Scientist: The target is a polymerase nucleotidyl transferase domain-containing protein from Cytophagales.

Target sequence: MDGKQIKELLKANKEHLFVTYPLASLALFGSYAEGTEIEDSDVDILVEFKQPVGFEFIDLSIELENLLQKPVDLVTRQAIKPKLMPYITRQLYYV

Starting minibinder: SPILLRNLRTLYRRLDNIVKRLQNLLAEAIGNGDKEATKDARDSVADDKRARARAGAMVRELEAQ

A model of the two together, with the target as the first chain:
Amino acid sequence: MDGKQIKELLKANKEHLFVTYPLASLALFGSYAEGTEIEDSDVDILVEFKQPVGFEFIDLSIELENLLQKPVDLVTRQAIKPKLMPYITRQLYYV
Amino acid sequence: SPILLRNLRTLYRRLDNIVKRLQNLLAEAIGNGDKEATKDARDSVADDKRARARAGAMVRELEAQ
């Protein structure tokens, strides 16, 4: 499954994800967003929640792994220090 | 509870992956001579290593019950 197929699958499930979890945004980044992935690449997803969450972060990561059938690196926007943003946001695909 | 233990084990694995990513970003920032990103990456590695250690301790405590 390539980056285009991952983007399509996320888009098709957008309504369910945004209804189920308190999401402000969800974006694909990293190798799958850049088209540089290999078969064993993790899927890198940047998330912003509307409010502080507890285990919803883990529940979302598990659901995304089940949806994509690939390991998912779920990163919160709030955890990213400002000077690291250019290294992470080189190419983002917002769902 | 089995659900809590599973969730904490999953959290531990995810923090371990994040630490690896941040270590790669740290190496890139150092190679670029980006002193501010290097500091931010070092701080983020340290923070997430501590979070990983805390999650690991919680897993061990629950496994002992």

Colleague: All structures and outcomes here are computed predictions, not laboratory measurements.

Scientist: What does the binder edit R21K do?

Colleague: R21 sits in helix 1, with unknown partners because the starting design has no reliable pose. The edit brings a large predicted gain and becomes the baseline, the best design so far. K21 forms a salt bridge with target D44. Positive charge suits that acidic spot, though charge alone cannot explain an advantage over arginine.

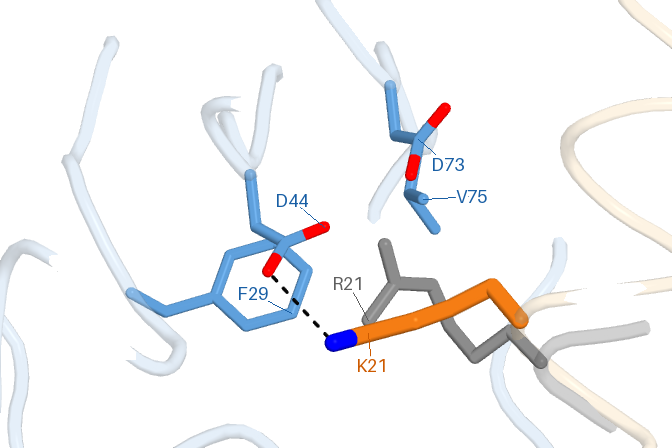
R21K beside target F29, D44, D73 and V75, with the old side chain gray, the new one orange and target residues blue. Only one of the repeated predictions is pictured each time, with dashes for its possible hydrogen bonds; a bond that most other predictions lack is treated as absent in the text.

Scientist: And L11A, in the same helix?

Colleague: L11 only grazes target I58. The variant is inferior by the score, so leucine stays. Alanine grazes I58 too, leaving the contacts uninformative; perhaps leucine's bulk supports the binder's own packing.

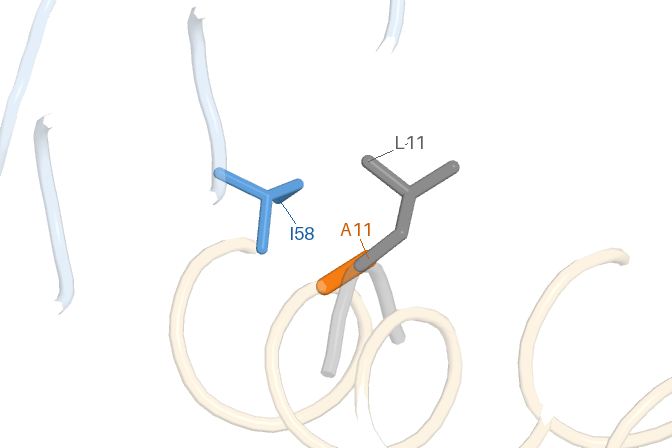
L11A next to target I58.

Scientist: How does R14L fare?

Colleague: R14, in helix 1, rests on target S61 and forms a salt bridge with E65. Leucine is superior by the score and joins the baseline. It keeps the S61 contact and reaches target F57, suggesting that covering this aromatic ring is worth more than the charge pair.

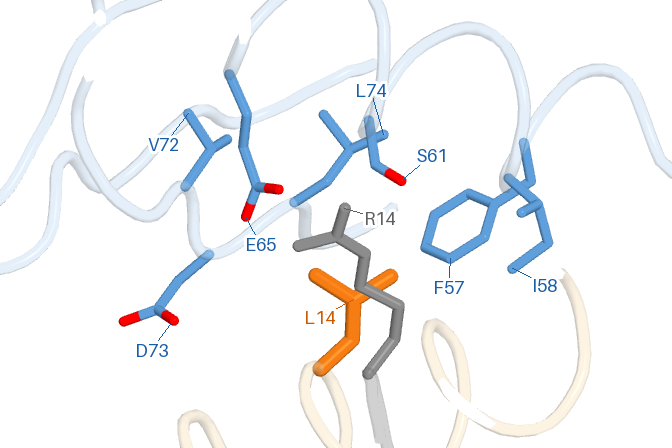
R14L among target residues including F57, S61, E65 and L74.

Scientist: What about T10I, one turn away?

Colleague: T10 lies against target I58. The score is essentially unchanged, and threonine stays. Isoleucine touches both I58 and I62 on the target, so an extra hydrophobic contact does not automatically help.

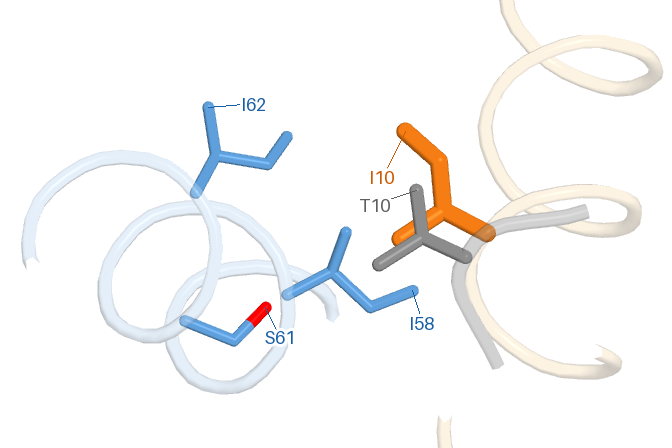
T10I facing target I58, S61 and I62.

Scientist: What happens with E28H+E36N+D40A?

Colleague: E28, in helix 1, contacts target Y87 and pairs with R90. In helix 2, E36 pairs with target K83, while D40 meets target K81, K83 and L84 and hydrogen-bonds to the K83 backbone. The predicted loss is large, and the baseline stands. Both salt bridges and the hydrogen bond vanish, and binder A37, A41 and D43 lose contacts too. Removing acids probably loosens helix 2 from this basic patch, but no single edit can be blamed.

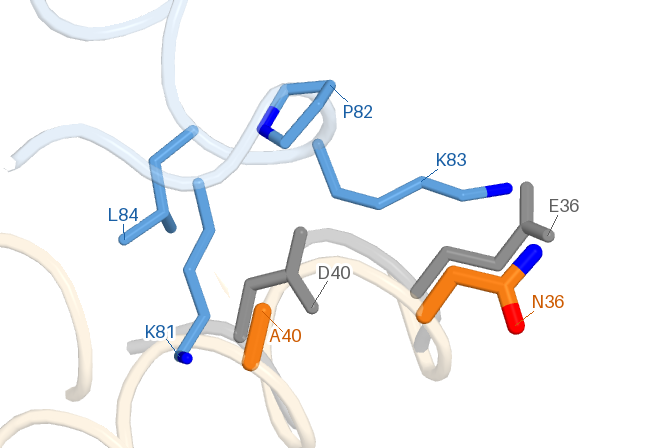
D40A and E36N near target K81, P82, K83 and L84.

Scientist: And A41W?

Colleague: A41, in helix 2, sits against target L84. Tryptophan is far inferior by the score and is dropped. The binder can no longer be placed reliably, probably because the bulky ring does not fit where a methyl group did.

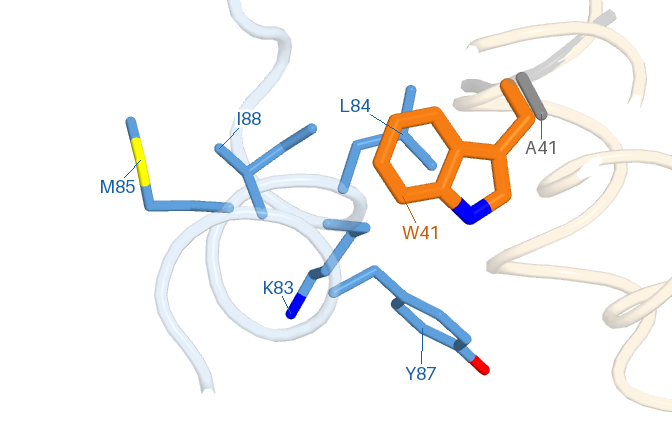
A41W overlaid on the earlier pose, with target residues including L84, Y87 and I88.

Scientist: What comes of L11H+R13K+A29S?

Colleague: Along helix 1 of the current baseline, L11 contacts target I58, R13 pairs with target E65, and A29 meets target Y87. Together the edits give a large predicted loss, and none is kept. No dependable pose remains. Putting polar groups at two hydrophobic contacts may be responsible, though the effects cannot be separated.

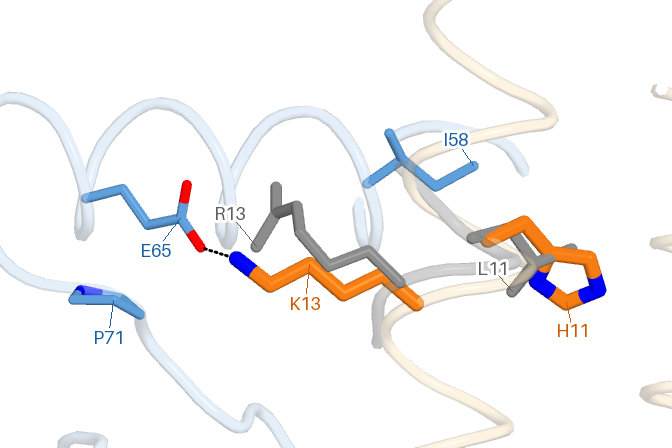
R13K and L11H with target I58, E65 and P71.

Scientist: How about D34H, in the loop between the helices?

Colleague: D34 touches target Y87 and hydrogen-bonds to it. By the score, histidine is far inferior, so aspartate remains. The pose becomes uncertain. Aspartate may both accept the tyrosine's hydrogen bond and shape the loop, roles a larger, mostly neutral ring could fill poorly.

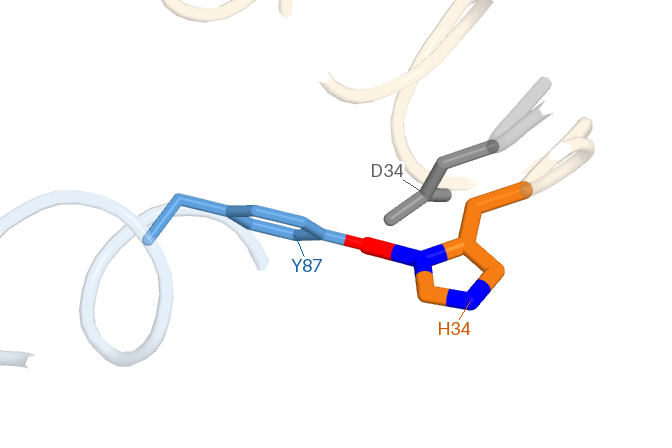
D34H beside target Y87.

Scientist: What does R6E+L22I+A41I do?

Colleague: In helix 1, R6 brushes target D59 and I62, and L22 brushes target L84, which A41 contacts from helix 2. A large predicted loss leaves the baseline as it is. With no trustworthy pose, the cause is open: glutamate might repel D59, or the branched isoleucines might crowd L84. Crowding would agree with A41W.

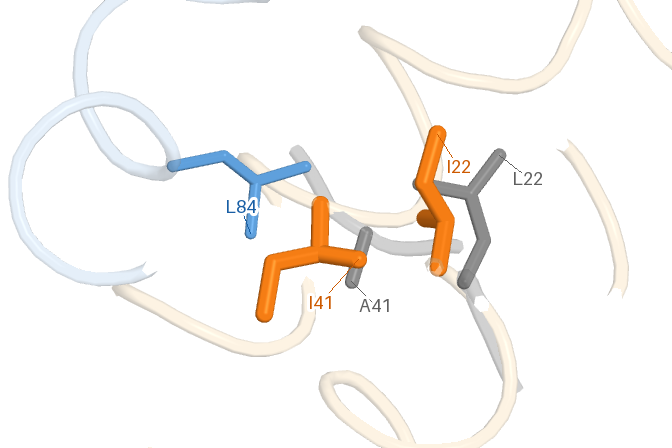
A41I and L22I overlaid on the earlier pose, near target L84.

Scientist: And N7Y+E28L+D47W?

Colleague: N7, in helix 1, lies on target F55 and I58, and E28 meets target Y87 and R90. D47, in helix 2, pairs with target K81. This variant is inferior by the score and is set aside. Y7 adds a hydrogen bond to target D59, but the R90 and K81 salt bridges go, and W47 finds no steady partner. Those losses may outweigh the additions, although no edit is isolated.

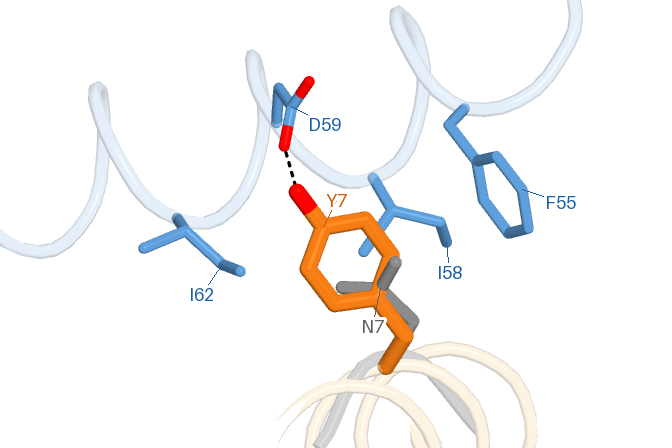
N7Y with target F55, I58, D59 and I62.

Scientist: What happens with K21N?

Colleague: K21 holds the salt bridge to target D44. The result is a large predicted loss, so lysine stays. The variant has no convincing pose. Asparagine is shorter and neutral, which suggests this position needs reach, positive charge or both.

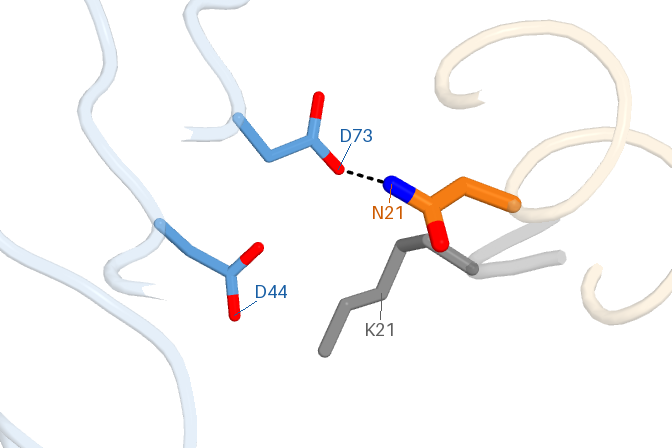
K21N facing target D44 and D73.

Scientist: And S44K, in helix 2?

Colleague: Binder S44 lightly touches target K81 and L84. Lysine is far inferior by the score and is not retained. No reliable pose emerges. A long, positive side chain could crowd this spot or repel target K81 and K83, so light contact need not mean spare room.

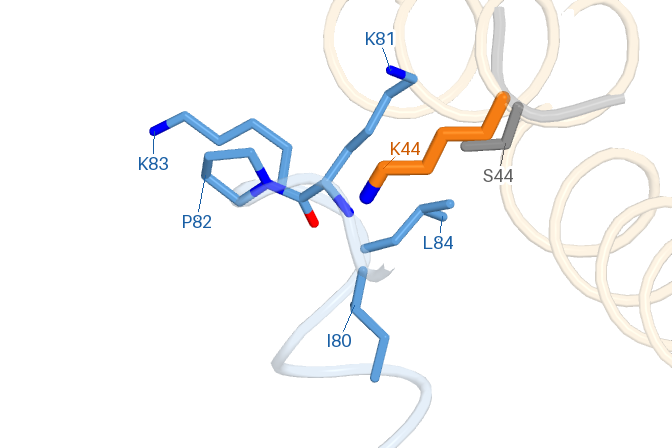
S44K overlaid on the earlier pose, beside target residues I80 through L84.

Scientist: What about A55V?

Colleague: Binder A55, farther along helix 2, has no consistent target contact. The variant scores about level with the baseline, which keeps alanine. Valine finds no partner either, as expected away from the interface. Binder L11 loses its contact with target I58 at no evident cost.

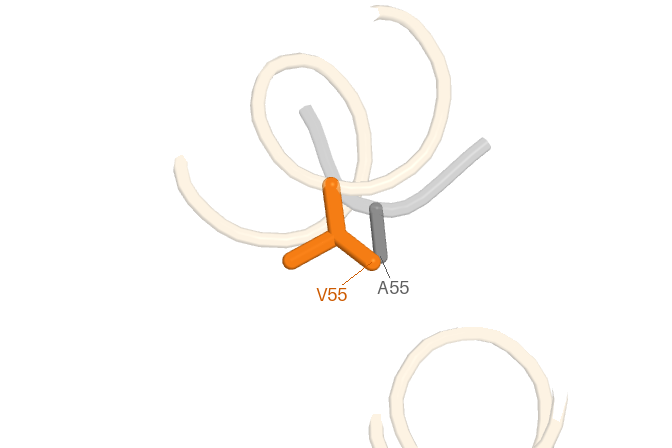
A55V, with no target residue close enough to draw.

Scientist: How does A37Q compare?

Colleague: A37, early in helix 2, nestles against target K83 and Y87. Glutamine causes a large predicted loss and is discarded. The binder's placement becomes uncertain. As at binder position 41, the helix probably approaches too closely for a bigger side chain.

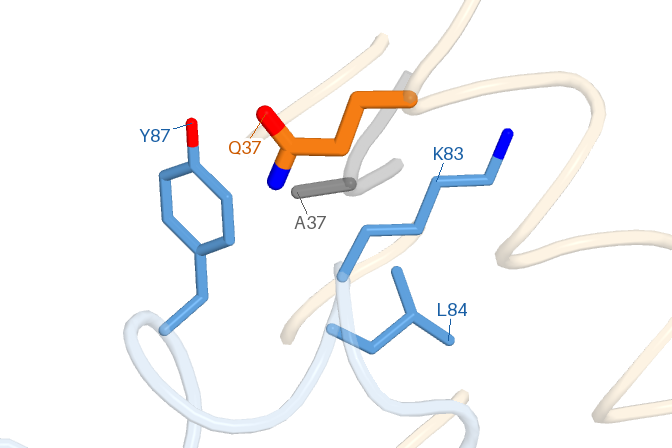
A37Q near target K83, L84 and Y87.

Scientist: What does L8Y+L22H+E28L give?

Colleague: All are in helix 1. L8 has no steady target partner, L22 skims target L84, and E28 contacts target Y87 and pairs with R90. The combination is superior by the score and becomes the baseline. Y8 reaches target F55, H22 hydrogen-bonds to the backbone of target A79, and L28 stays on Y87 without the salt bridge. Binder N17, K21 and L25 gain contacts, while D34, A37 and D40 lose some. Closer packing along helix 1 may explain the gain, but the credit belongs to the set; E28L also appears in an inferior variant.

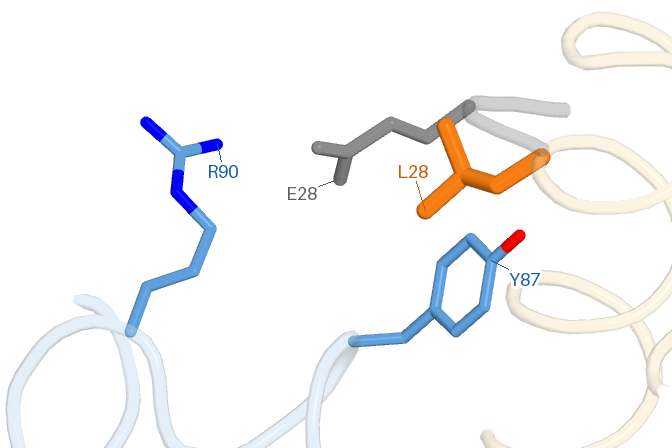
E28L beside target Y87 and R90.

Scientist: And K21R on this baseline?

Colleague: K21 now bridges target D44 and D73 and lies against F29 and V75. There is no appreciable predicted gain or loss, so lysine stays. Arginine preserves both salt bridges and the F29 contact. Either long, positive side chain seems to serve here, so lysine's earlier advantage probably depends on the surrounding sequence.

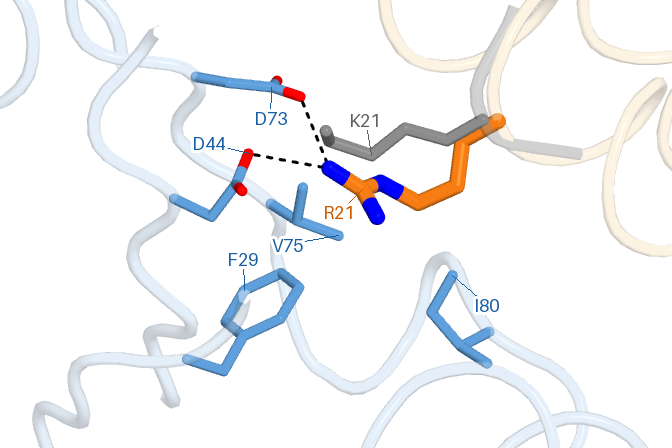
K21R among target F29, D44, D73, V75 and I80.

Scientist: What about L25V?

Colleague: L25, in helix 1, rests on target L84, Y87 and I88. Valine yields a predicted gain and is carried forward. It touches the same residues, while binder A29 and D34 regain contact with Y87 and H22 loses its hydrogen bond. The smaller side chain may let the helix end and loop settle closer to the target.

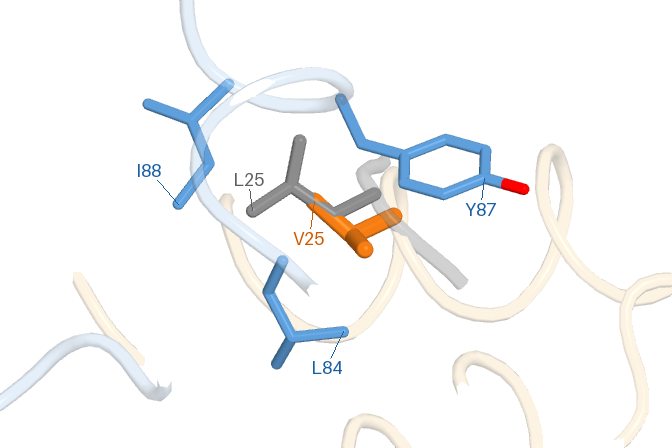
L25V against target L84, Y87 and I88.

Scientist: Which design ranks highest overall?

Colleague: The one carrying L8Y+R14L+R21K+L22H+L25V+E28L, which is far superior to the start by the score and has a confidently predicted interface.

Its sequence: SPILLRNYRTLYRLLDNIVKKHQNVLALAIGNGDKEATKDARDSVADDKRARARAGAMVRELEAQ

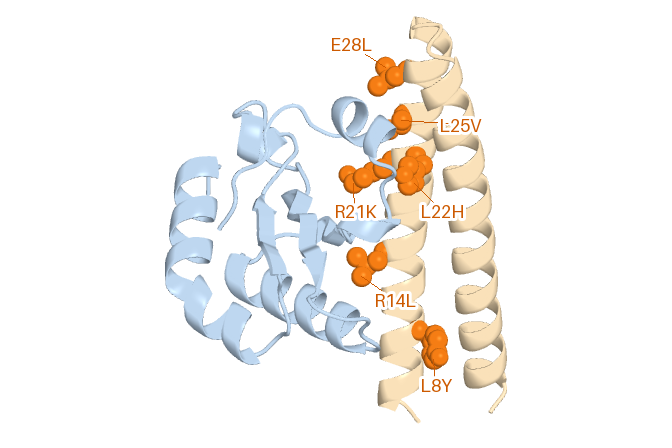
The whole final complex, with the target pale blue, the binder pale orange and side chains that differ from the start as orange spheres.

Scientist: What does this target want from a binder?

Colleague: The predictions favor a long, positive side chain at binder position 21, reaching target D44 and D73, with hydrophobic packing on either side. On one side, binder L14 covers target F57 and L74, while binder L11 and Y8 meet target I58 and F55. On the other, binder V25 fits target L84, Y87 and I88, where valine is preferred to leucine, and binder L28 and A29 adjoin Y87.

They also favor keeping binder D34 beside target Y87, small residues at binder positions 37, 41 and 44, and, on the evidence of combined edits, acids in helix 2 facing target K81 and K83. They disfavor a short, neutral residue at binder position 21, bulk where helix 2 approaches the target, and added positive charge near those target lysines.